# Designing a minibinder against a Roseobacteraceae regulator

The target was a putative transcriptional regulator from Roseobacteraceae.

Target sequence: MSGDTTTDLRSDFIERMGLIAQGEGMPRSAGRMLALLIWDGEPIAFADLAATLQISRGNVSTSARLLEERGLVRRVSRPAERQDFFQIAPNAFLSMLNGTRVRIENAMGEIEKVLETLPAREQGPRTRLTEYAEFYRAIADGLQTAVDRLQSPGR

Starting binder sequence: SSSEELKKLKEAFNEVLENIVDAAEDLLDTDEDDDDGEDGEETRLKYLEKLFKYFFKLDFLLDKLDQFFKKSI

Structure prediction before any mutation:
């Protein structure tokens, strides 16, 4: 049977997350990197990410940037160290949800600016933009529900 | 058509949000569980996978919606 059950779980988690990311339009290497950083928890050097995941340095760079932009991963600098380290962000999922809410709020703000300047005769665009704003608001409300449940005092 | 595509996006967002809430609740329940060993860890990993699956999908859908908005202005 398996010789090291914990190593099997780690490897399986990494590979499954890679496939999940790929299925949803993210690079497979970004999903694999995220899983590794979740599992290890500690900062991992750029070169060690490349070696452990057996991916190119270019893929490490691209994947780290994608994850960092989404609030999932943070870049860690250490004195006297020339290469970057990467670590799962503190409260990564909550950070990611908050970043998503900011993105939604920014989009709603831009829609409001456009609506303020639309001529009264532009009812087609006004109706469509109002619908988009309502849709963004519904998404924000749903995300707030998730955030509230994650931060419930009874937990 | 744009109207049909937005309708499909709306349905996809509703599904995604429901699954995010479900996975988040399941994940928090495993944190309260004193379940030990490999079975508890596997269960937690399964809910993490579900949670990130639907977050990646949410991210993709938001990109599509942003593109529709940009075309509208």
């Amino acid at each position: 049977m398996s010789g090291d059950t914990t190593t099997d779980l780690r490897s399986d988690f990494i590979e499954r997350m890679g496939l999940i990311a790929q299925g949803e339009g993210m690079p497979r290497s970004a999903g694999r990197m995220l899983a590794l950083l979740i599992w290890d928890g500690e900062p991992i050097a750029f070169a060690d990410l490349a070696a452990t995941l057996q991916i190119s340095r270019g893929n490490v760079s691209t994947s780290a940037r994608l994850l960092e932009e989404r609030g999932l991963v943070r870049r860690v600098s250490r004195p006297a160290e020339r290469q970057d380290f990467f670590q799962i962000a503190p409260n990564a999922f909550l950070s990611m949800l908050n970043g998503t809410r900011v993105r939604i709020e920014n989009a709603m703000g831009e829609i409001e600016k456009v609506l303020e300047t639309l001529p009264a005769r532009e009812q087609g665009p006004r109706t469509r933009l109002t619908e988009y704003a309502e849709f963004y608001r519904a998404i924000a409300d749903g995300l707030q529900t998730a955030v509230d449940r994650l931060q419930s005092p009874g937990r | 058509s744009s109207s049909e595509e937005l309708k499909k996006l709306k349905e996809a967002f509703n599904e995604v949000l429901e699954n995010i809430v479900d996975a988040a609740e399941d994940l928090l329940d495993t944190d309260e569980d004193d379940d030990d060993g490999e079975d508890g860890e596997e269960t937690r990993l399964k809910y993490l996978e579900k949670l990130f699956k639907y977050f990646f999908k949410l991210d993709f859908l938001l990109d599509k919606l942003d593109q529709f908005f940009k075309k509208s202005i």

All structures and binding outcomes here were predicted by computer rather than measured.

1. Changing the starting binder by Leu6Val, Glu49Trp and Phe56Lys appeared to impair predicted binding greatly. Binder Phe56 had rested against target Ile20, Ala21, Glu24, Met26 and Leu34, whereas lysine only hydrogen-bonded to that glutamate's backbone. Binder Trp49 gave up a salt bridge to target Arg16, and the valine lost target Tyr132. Removing a ring from a largely nonpolar patch was plausibly costly, though no change was tested alone.

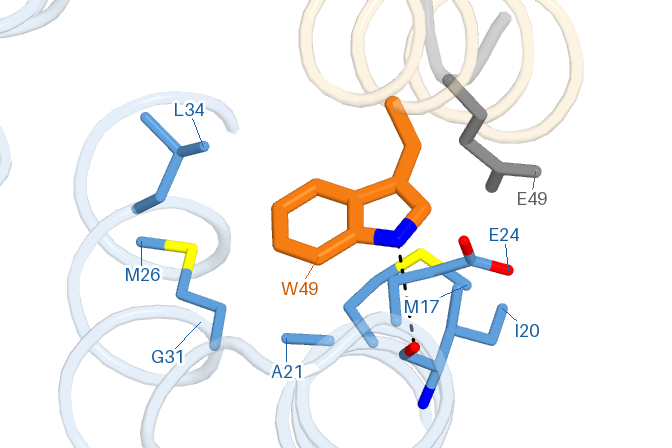
Glu49Trp, with the old side chain gray, the new one orange, and target residues including Ile20, Ala21 and Leu34 blue. These views use one predicted model apiece and draw its polar contacts as dashes; some don't hold up in repeat predictions, and the text doesn't count them.

2. For predicted binding, adding Glu32Tyr, Glu38Asp and Leu51Arg to the starting design was harmful. Binder position 32 made no lasting contact either way, while the shorter Asp38 no longer reached target Thr5 and Leu9. Binder Arg51 still met target Phe93, but a charged group may have suited that ring less well than leucine.

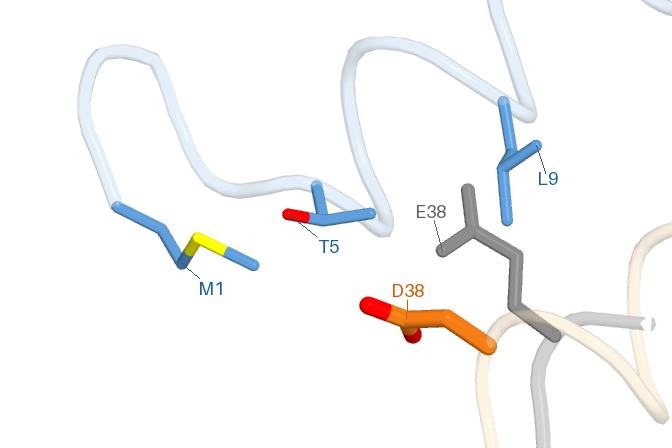
Glu38Asp beside target Met1, Thr5 and Leu9.

3. The Ser2Arg, Phe60Arg and Lys70Arg variant was predicted to bind more strongly than the start and became the best design so far. Binder Arg2, unlike serine, formed a salt bridge with target Glu131, despite lying against the like-charged target Arg128. Binder Arg60 settled against target Glu24, which phenylalanine had only grazed, while binder position 70 remained without steady contact. Offering positive charges to these two acids probably helped.

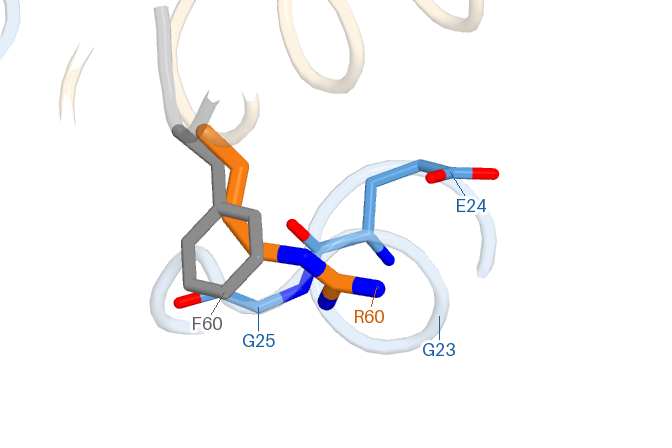
Phe60Arg beside target Gly23, Glu24 and Gly25.

4. Added to variant 3, Phe55Tyr, Leu65Ser and Phe69Lys appeared to leave predicted binding about the same and were not kept. Binder Tyr55 retained its neighbours, and Ser65 added hydrogen bonds to target Tyr136. Binder Lys69 lost target Leu129 but paired with target Glu110, so polar gains may have offset lost nonpolar contact.

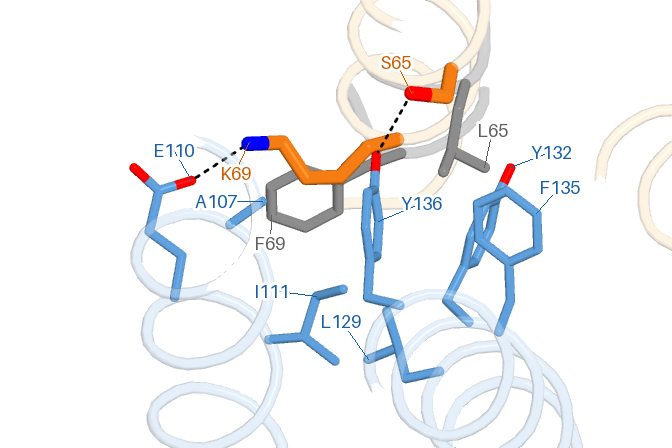
Phe69Lys and Leu65Ser near target Glu110, Ile111, Phe135 and Tyr136.

5. For modelled binding, Glu25Asp, Leu28Gln and Glu49Arg were harmful. Binder Asp25 preserved the salt bridge to target Arg149, but the glutamine lost leucine's contact with target Arg155. Binder Arg49 put a like charge beside target Arg16 in place of a salt bridge, although the contacts could not show which loss mattered.

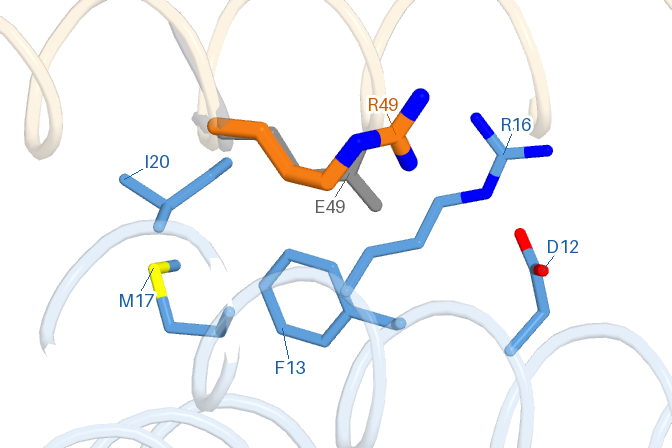
Glu49Arg beside target Phe13, Arg16 and Ile20.

6. The Glu49Lys, Asp63Ser and Phe68Met variant, set against the best design so far, was a roughly equivalent binder in the prediction. Salt bridges to target Arg16 and Arg103 disappeared, while binder Lys53 gained one to target Glu24. Binder Lys49 still lay along target Phe13, Met17 and Ile20, and the methionine kept target Tyr132. The lost bridges therefore seemed dispensable or replaceable.

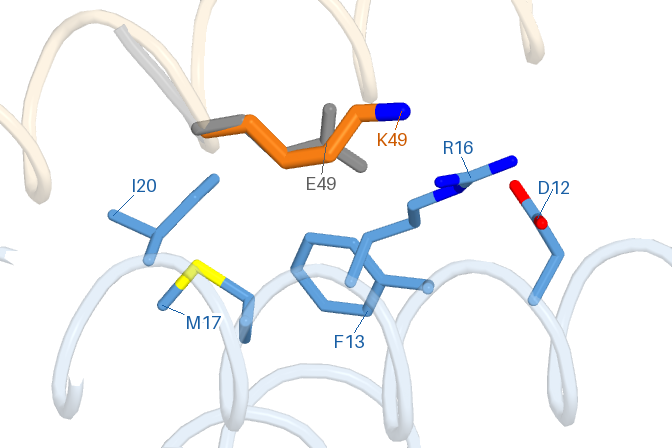
Glu49Lys beside target Phe13, Arg16, Met17 and Ile20.

7. Leu45Val, Lys53Ser and Phe56Tyr appeared to weaken computed binding sharply. The smaller valine lost target Leu9, and the serine only brushed target Ile20. Binder Tyr56 exchanged target Leu34 for Ile20, while binder Lys57 and Arg60 both left target Glu24. The added hydroxyl may have fitted poorly where phenylalanine had met nonpolar side chains.

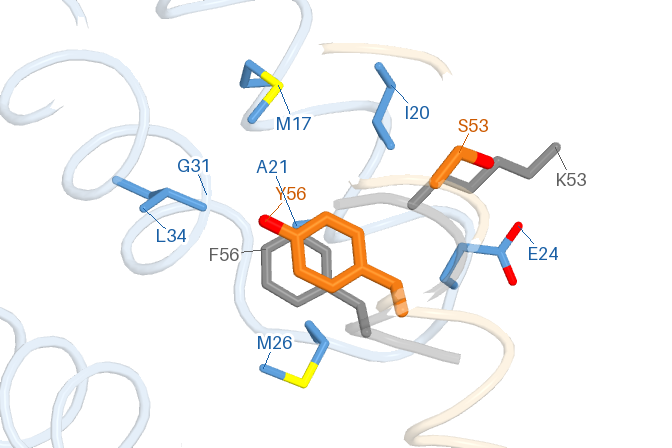
Phe56Tyr and Lys53Ser near target Ile20, Glu24, Met26 and Leu34.

8. For predicted binding, Leu6Ile, Glu42Ile and Phe52Pro were very harmful. Binder Phe52 had nestled among target Met17, Leu34, Ile38, Leu72 and Met96; proline lost the last three and picked up target Phe93. Lacking a backbone hydrogen-bond donor, proline may also have strained the binder's second helix. The isoleucines lost contact too, with target Phe135 and, largely, Leu9.

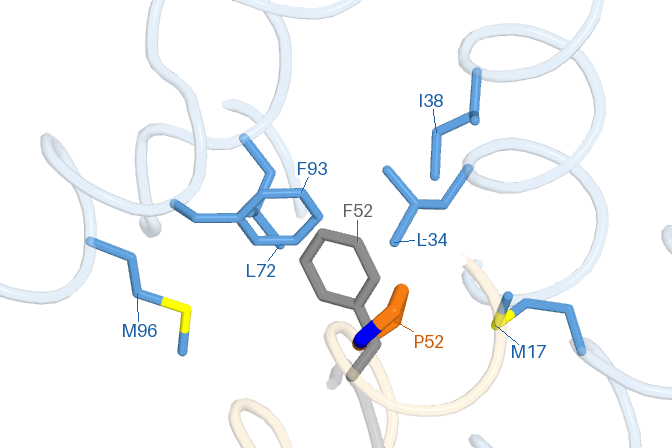
Phe52Pro among target Met17, Leu34, Ile38 and Leu72.

9. The Glu42Lys, Leu45Ala and Glu49Lys variant was expected to bind about as well as variant 3. Binder Lys42 kept target Leu9, while the alanine lost target Leu9 and Trp39 but retained Phe13. Binder Lys49 was tolerated close to target Arg16, suggesting that repulsion alone did not explain variant 5.

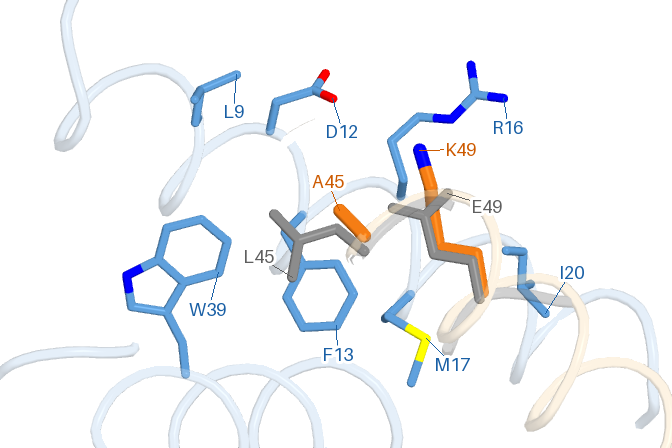
Glu49Lys and Leu45Ala near target Phe13, Arg16 and Trp39.

10. Glu42Phe, Leu45Val and Phe68Trp appeared to have essentially no effect on modelled binding. Binder Phe42 scarcely reached target Leu9, the valine touched only target Phe13, and the tryptophan preserved the contacts with target Tyr132. Tolerance of Leu45Val here pointed to Lys53Ser or Phe56Tyr as the likelier problem in variant 7.

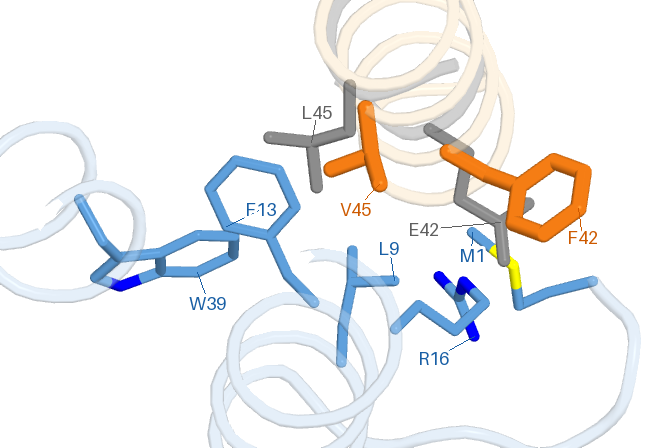
Leu45Val and Glu42Phe near target Leu9, Phe13 and Trp39.

11. For computed binding, Lys10Ala, Asp63Gly and Leu65Ala were inconsequential. Both alanines still touched target Phe135, although binder position 65 lost target Tyr136. Glycine gave up the salt bridge to target Arg103, perhaps cheaply because binder Asp59 and Asp66 also paired with that arginine.

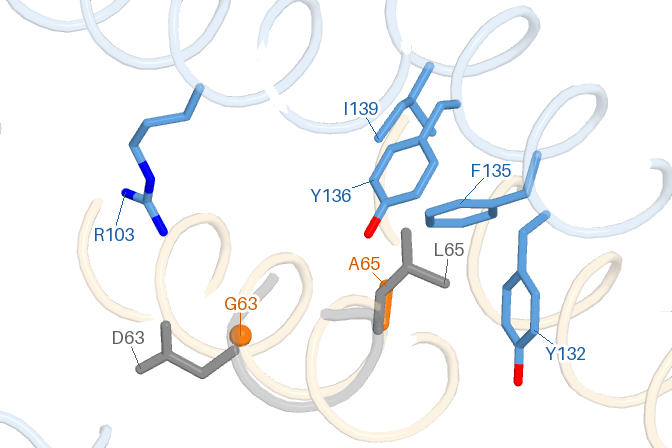
Leu65Ala and Asp63Gly near target Arg103, Phe135 and Tyr136.

12. The Glu49Tyr, Asp59Glu and Leu62Asp variant was a weaker predicted binder than the best design so far. Binder Tyr49 kept its neighbours without the salt bridge, and Glu59 paired with target Arg70 but no longer Arg103. Binder Asp62 took up target Arg103 but lost leucine's contact with target Ile104. Placing a charge in that partly nonpolar site may have cost more than the new bridge returned.

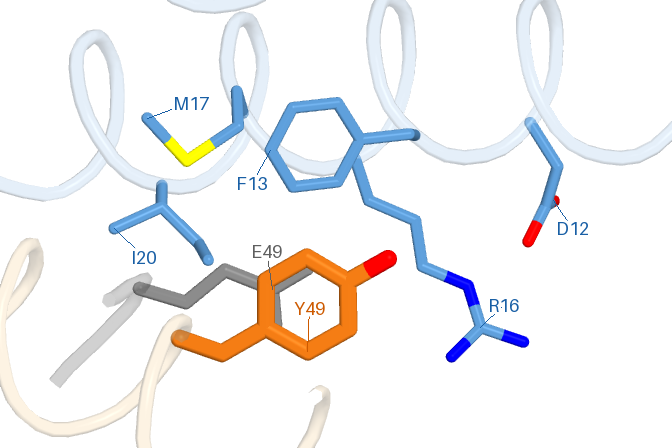
Glu49Tyr beside target Phe13, Arg16, Met17 and Ile20.

13. Lys10Ser, Phe55His and Leu65Lys appeared to impair predicted binding severely. The serine kept target Phe135, while the histidine lost target Arg70 and Leu72, retaining only Met96. Binder Lys65 lay among target Tyr132, Phe135 and Tyr136. Since serine and alanine had been tolerated there, burying a charge among those rings was a plausible cause, though histidine may have contributed.

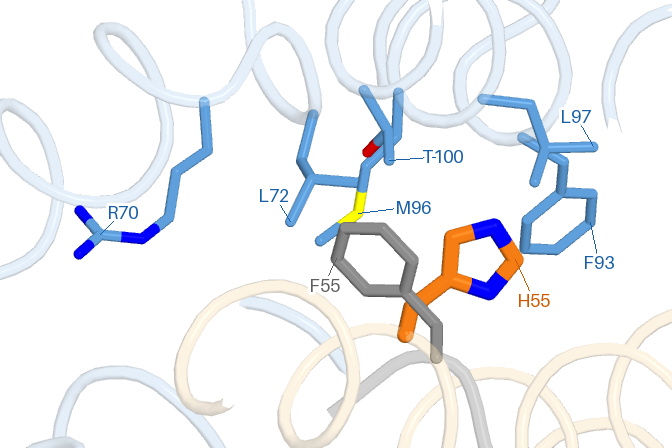
Phe55His among target Arg70, Leu72, Phe93 and Met96.

14. For expected binding, Glu49Lys, Asp63Ser and Leu65Ala made little difference. The lysine again kept target Phe13, Met17 and Ile20, the serine replaced a salt bridge to target Arg103 with a hydrogen bond, and the alanine touched only target Phe135. Each change had been tolerated in other combinations, reinforcing the impression that these positions had some latitude.

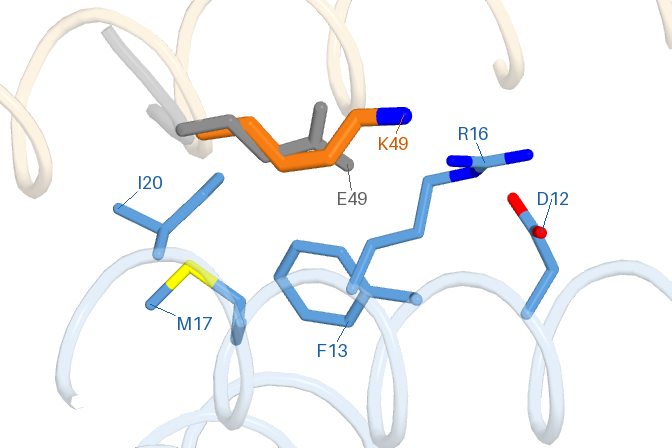
Glu49Lys near target Asp12, Phe13, Arg16 and Ile20.

15. The Leu6Asn, Phe55Glu and Ser72Thr variant was modelled as roughly equivalent to variant 3, which remained the best design so far. The asparagine largely withdrew from target Tyr132 and Phe135, while the threonine kept a hydrogen bond to that tyrosine and added target Leu129. Binder Glu55 shifted from target Arg70 and Leu72 to Phe93 and Leu97, keeping Met96. A ring at binder position 55 thus seemed unnecessary.

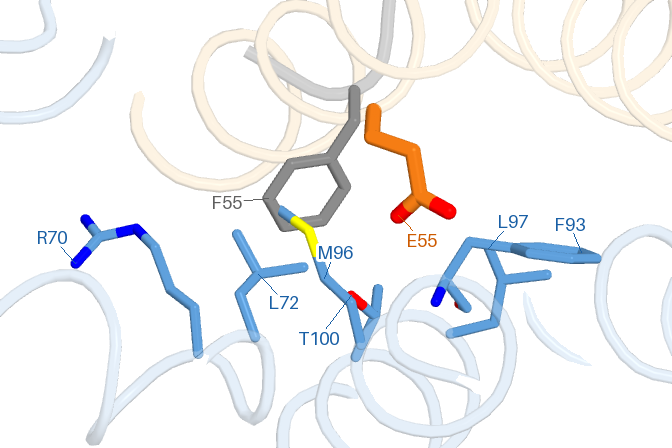
Phe55Glu beside target Phe93, Met96 and Leu97.

16. Phe55Leu, Phe69Leu and Ser72Asp appeared to improve predicted binding, and all were carried forward. Binder Leu55 left target Arg70 and Leu72 to lie on the nonpolar patch of Phe93, Met96 and Leu97. Binder Leu69 kept target Ile111 and traded Glu110 and Leu129 for Tyr132 and Tyr136. Binder Asp72 retained the hydrogen bond to target Tyr132 and added a salt bridge to target Arg128. Better nonpolar fit, the new charge pair or both could have explained the gain.

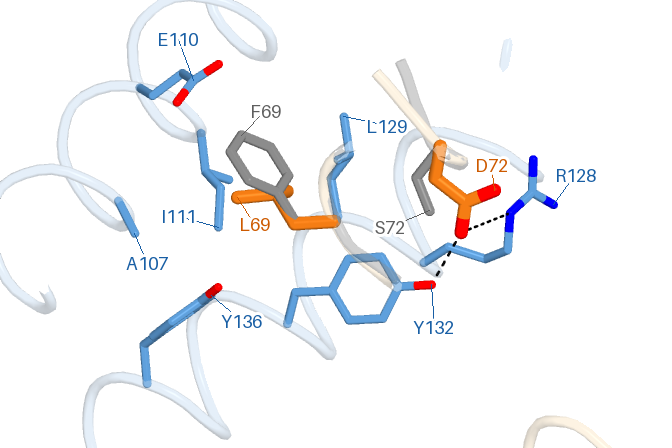
Phe69Leu and Ser72Asp near target Ile111, Arg128, Tyr132 and Tyr136.

17. For predicted binding, adding Leu6Ile, Leu28Asn and Phe52Trp to variant 16 was harmful. The tryptophan kept phenylalanine's neighbours and added target Ala92, Phe93 and Met96, while the asparagine reached target Arg155. However, binder Ile6 lost target Phe135 and only grazed Tyr132, and binder Arg2 lost its bridge to target Glu131. Either the larger ring crowded its pocket or the losses along the binder's first helix may have outweighed the added contact.

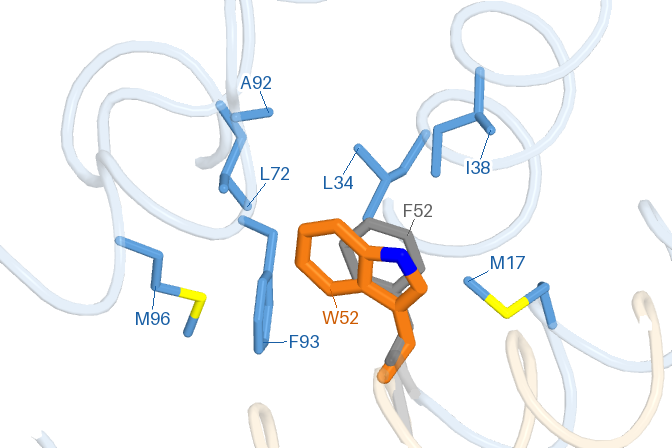
Phe52Trp among target Met17, Leu34, Ile38, Phe93 and Met96.

The best design overall was variant 16, which carried Ser2Arg, Phe55Leu, Phe60Arg, Phe69Leu, Lys70Arg and Ser72Asp. It was predicted to bind better than the start, with a confidently modelled interface.

Final binder sequence: SRSEELKKLKEAFNEVLENIVDAAEDLLDTDEDDDDGEDGEETRLKYLEKLFKYLFKLDRLLDKLDQFLRKDI

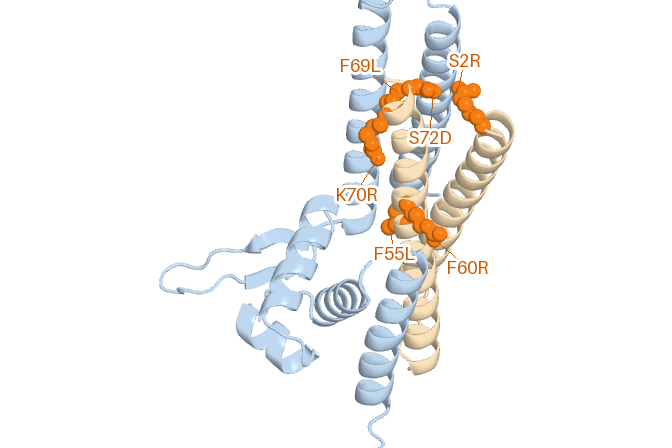
The final complex, with the target pale blue, the binder pale orange, and side chains differing from the start as orange spheres.

Because changes always came in groups, the lessons about single positions remained inferences. The predictions favored a nonpolar core on the binder's second helix: Phe52 against target Met17, Leu34, Ile38 and Leu72; binder Phe56 against target Ala21, Met26 and Leu34; and leucines at binder positions 55, 62 and 69. On the first helix, binder Phe13, Leu17 and Val21 covered the target from Phe135 to Arg149, but were never varied.

Around that core, the predictions favored complementary charges: arginines at binder positions 2 and 60 facing target Glu131 and Glu24, and aspartate at binder position 72 facing target Arg128, with binder Asp59 and Asp66 retained beside target Arg103. Binder positions 42, 45 and 63 accepted several side chains, position 49 accepted glutamate or lysine, and position 65 accepted small neutral residues.

The predictions disfavored every combination that replaced binder Phe52 or Phe56, introduced a charge at position 51, 62 or 65, made Leu28 polar, or put arginine or an aromatic ring at position 49.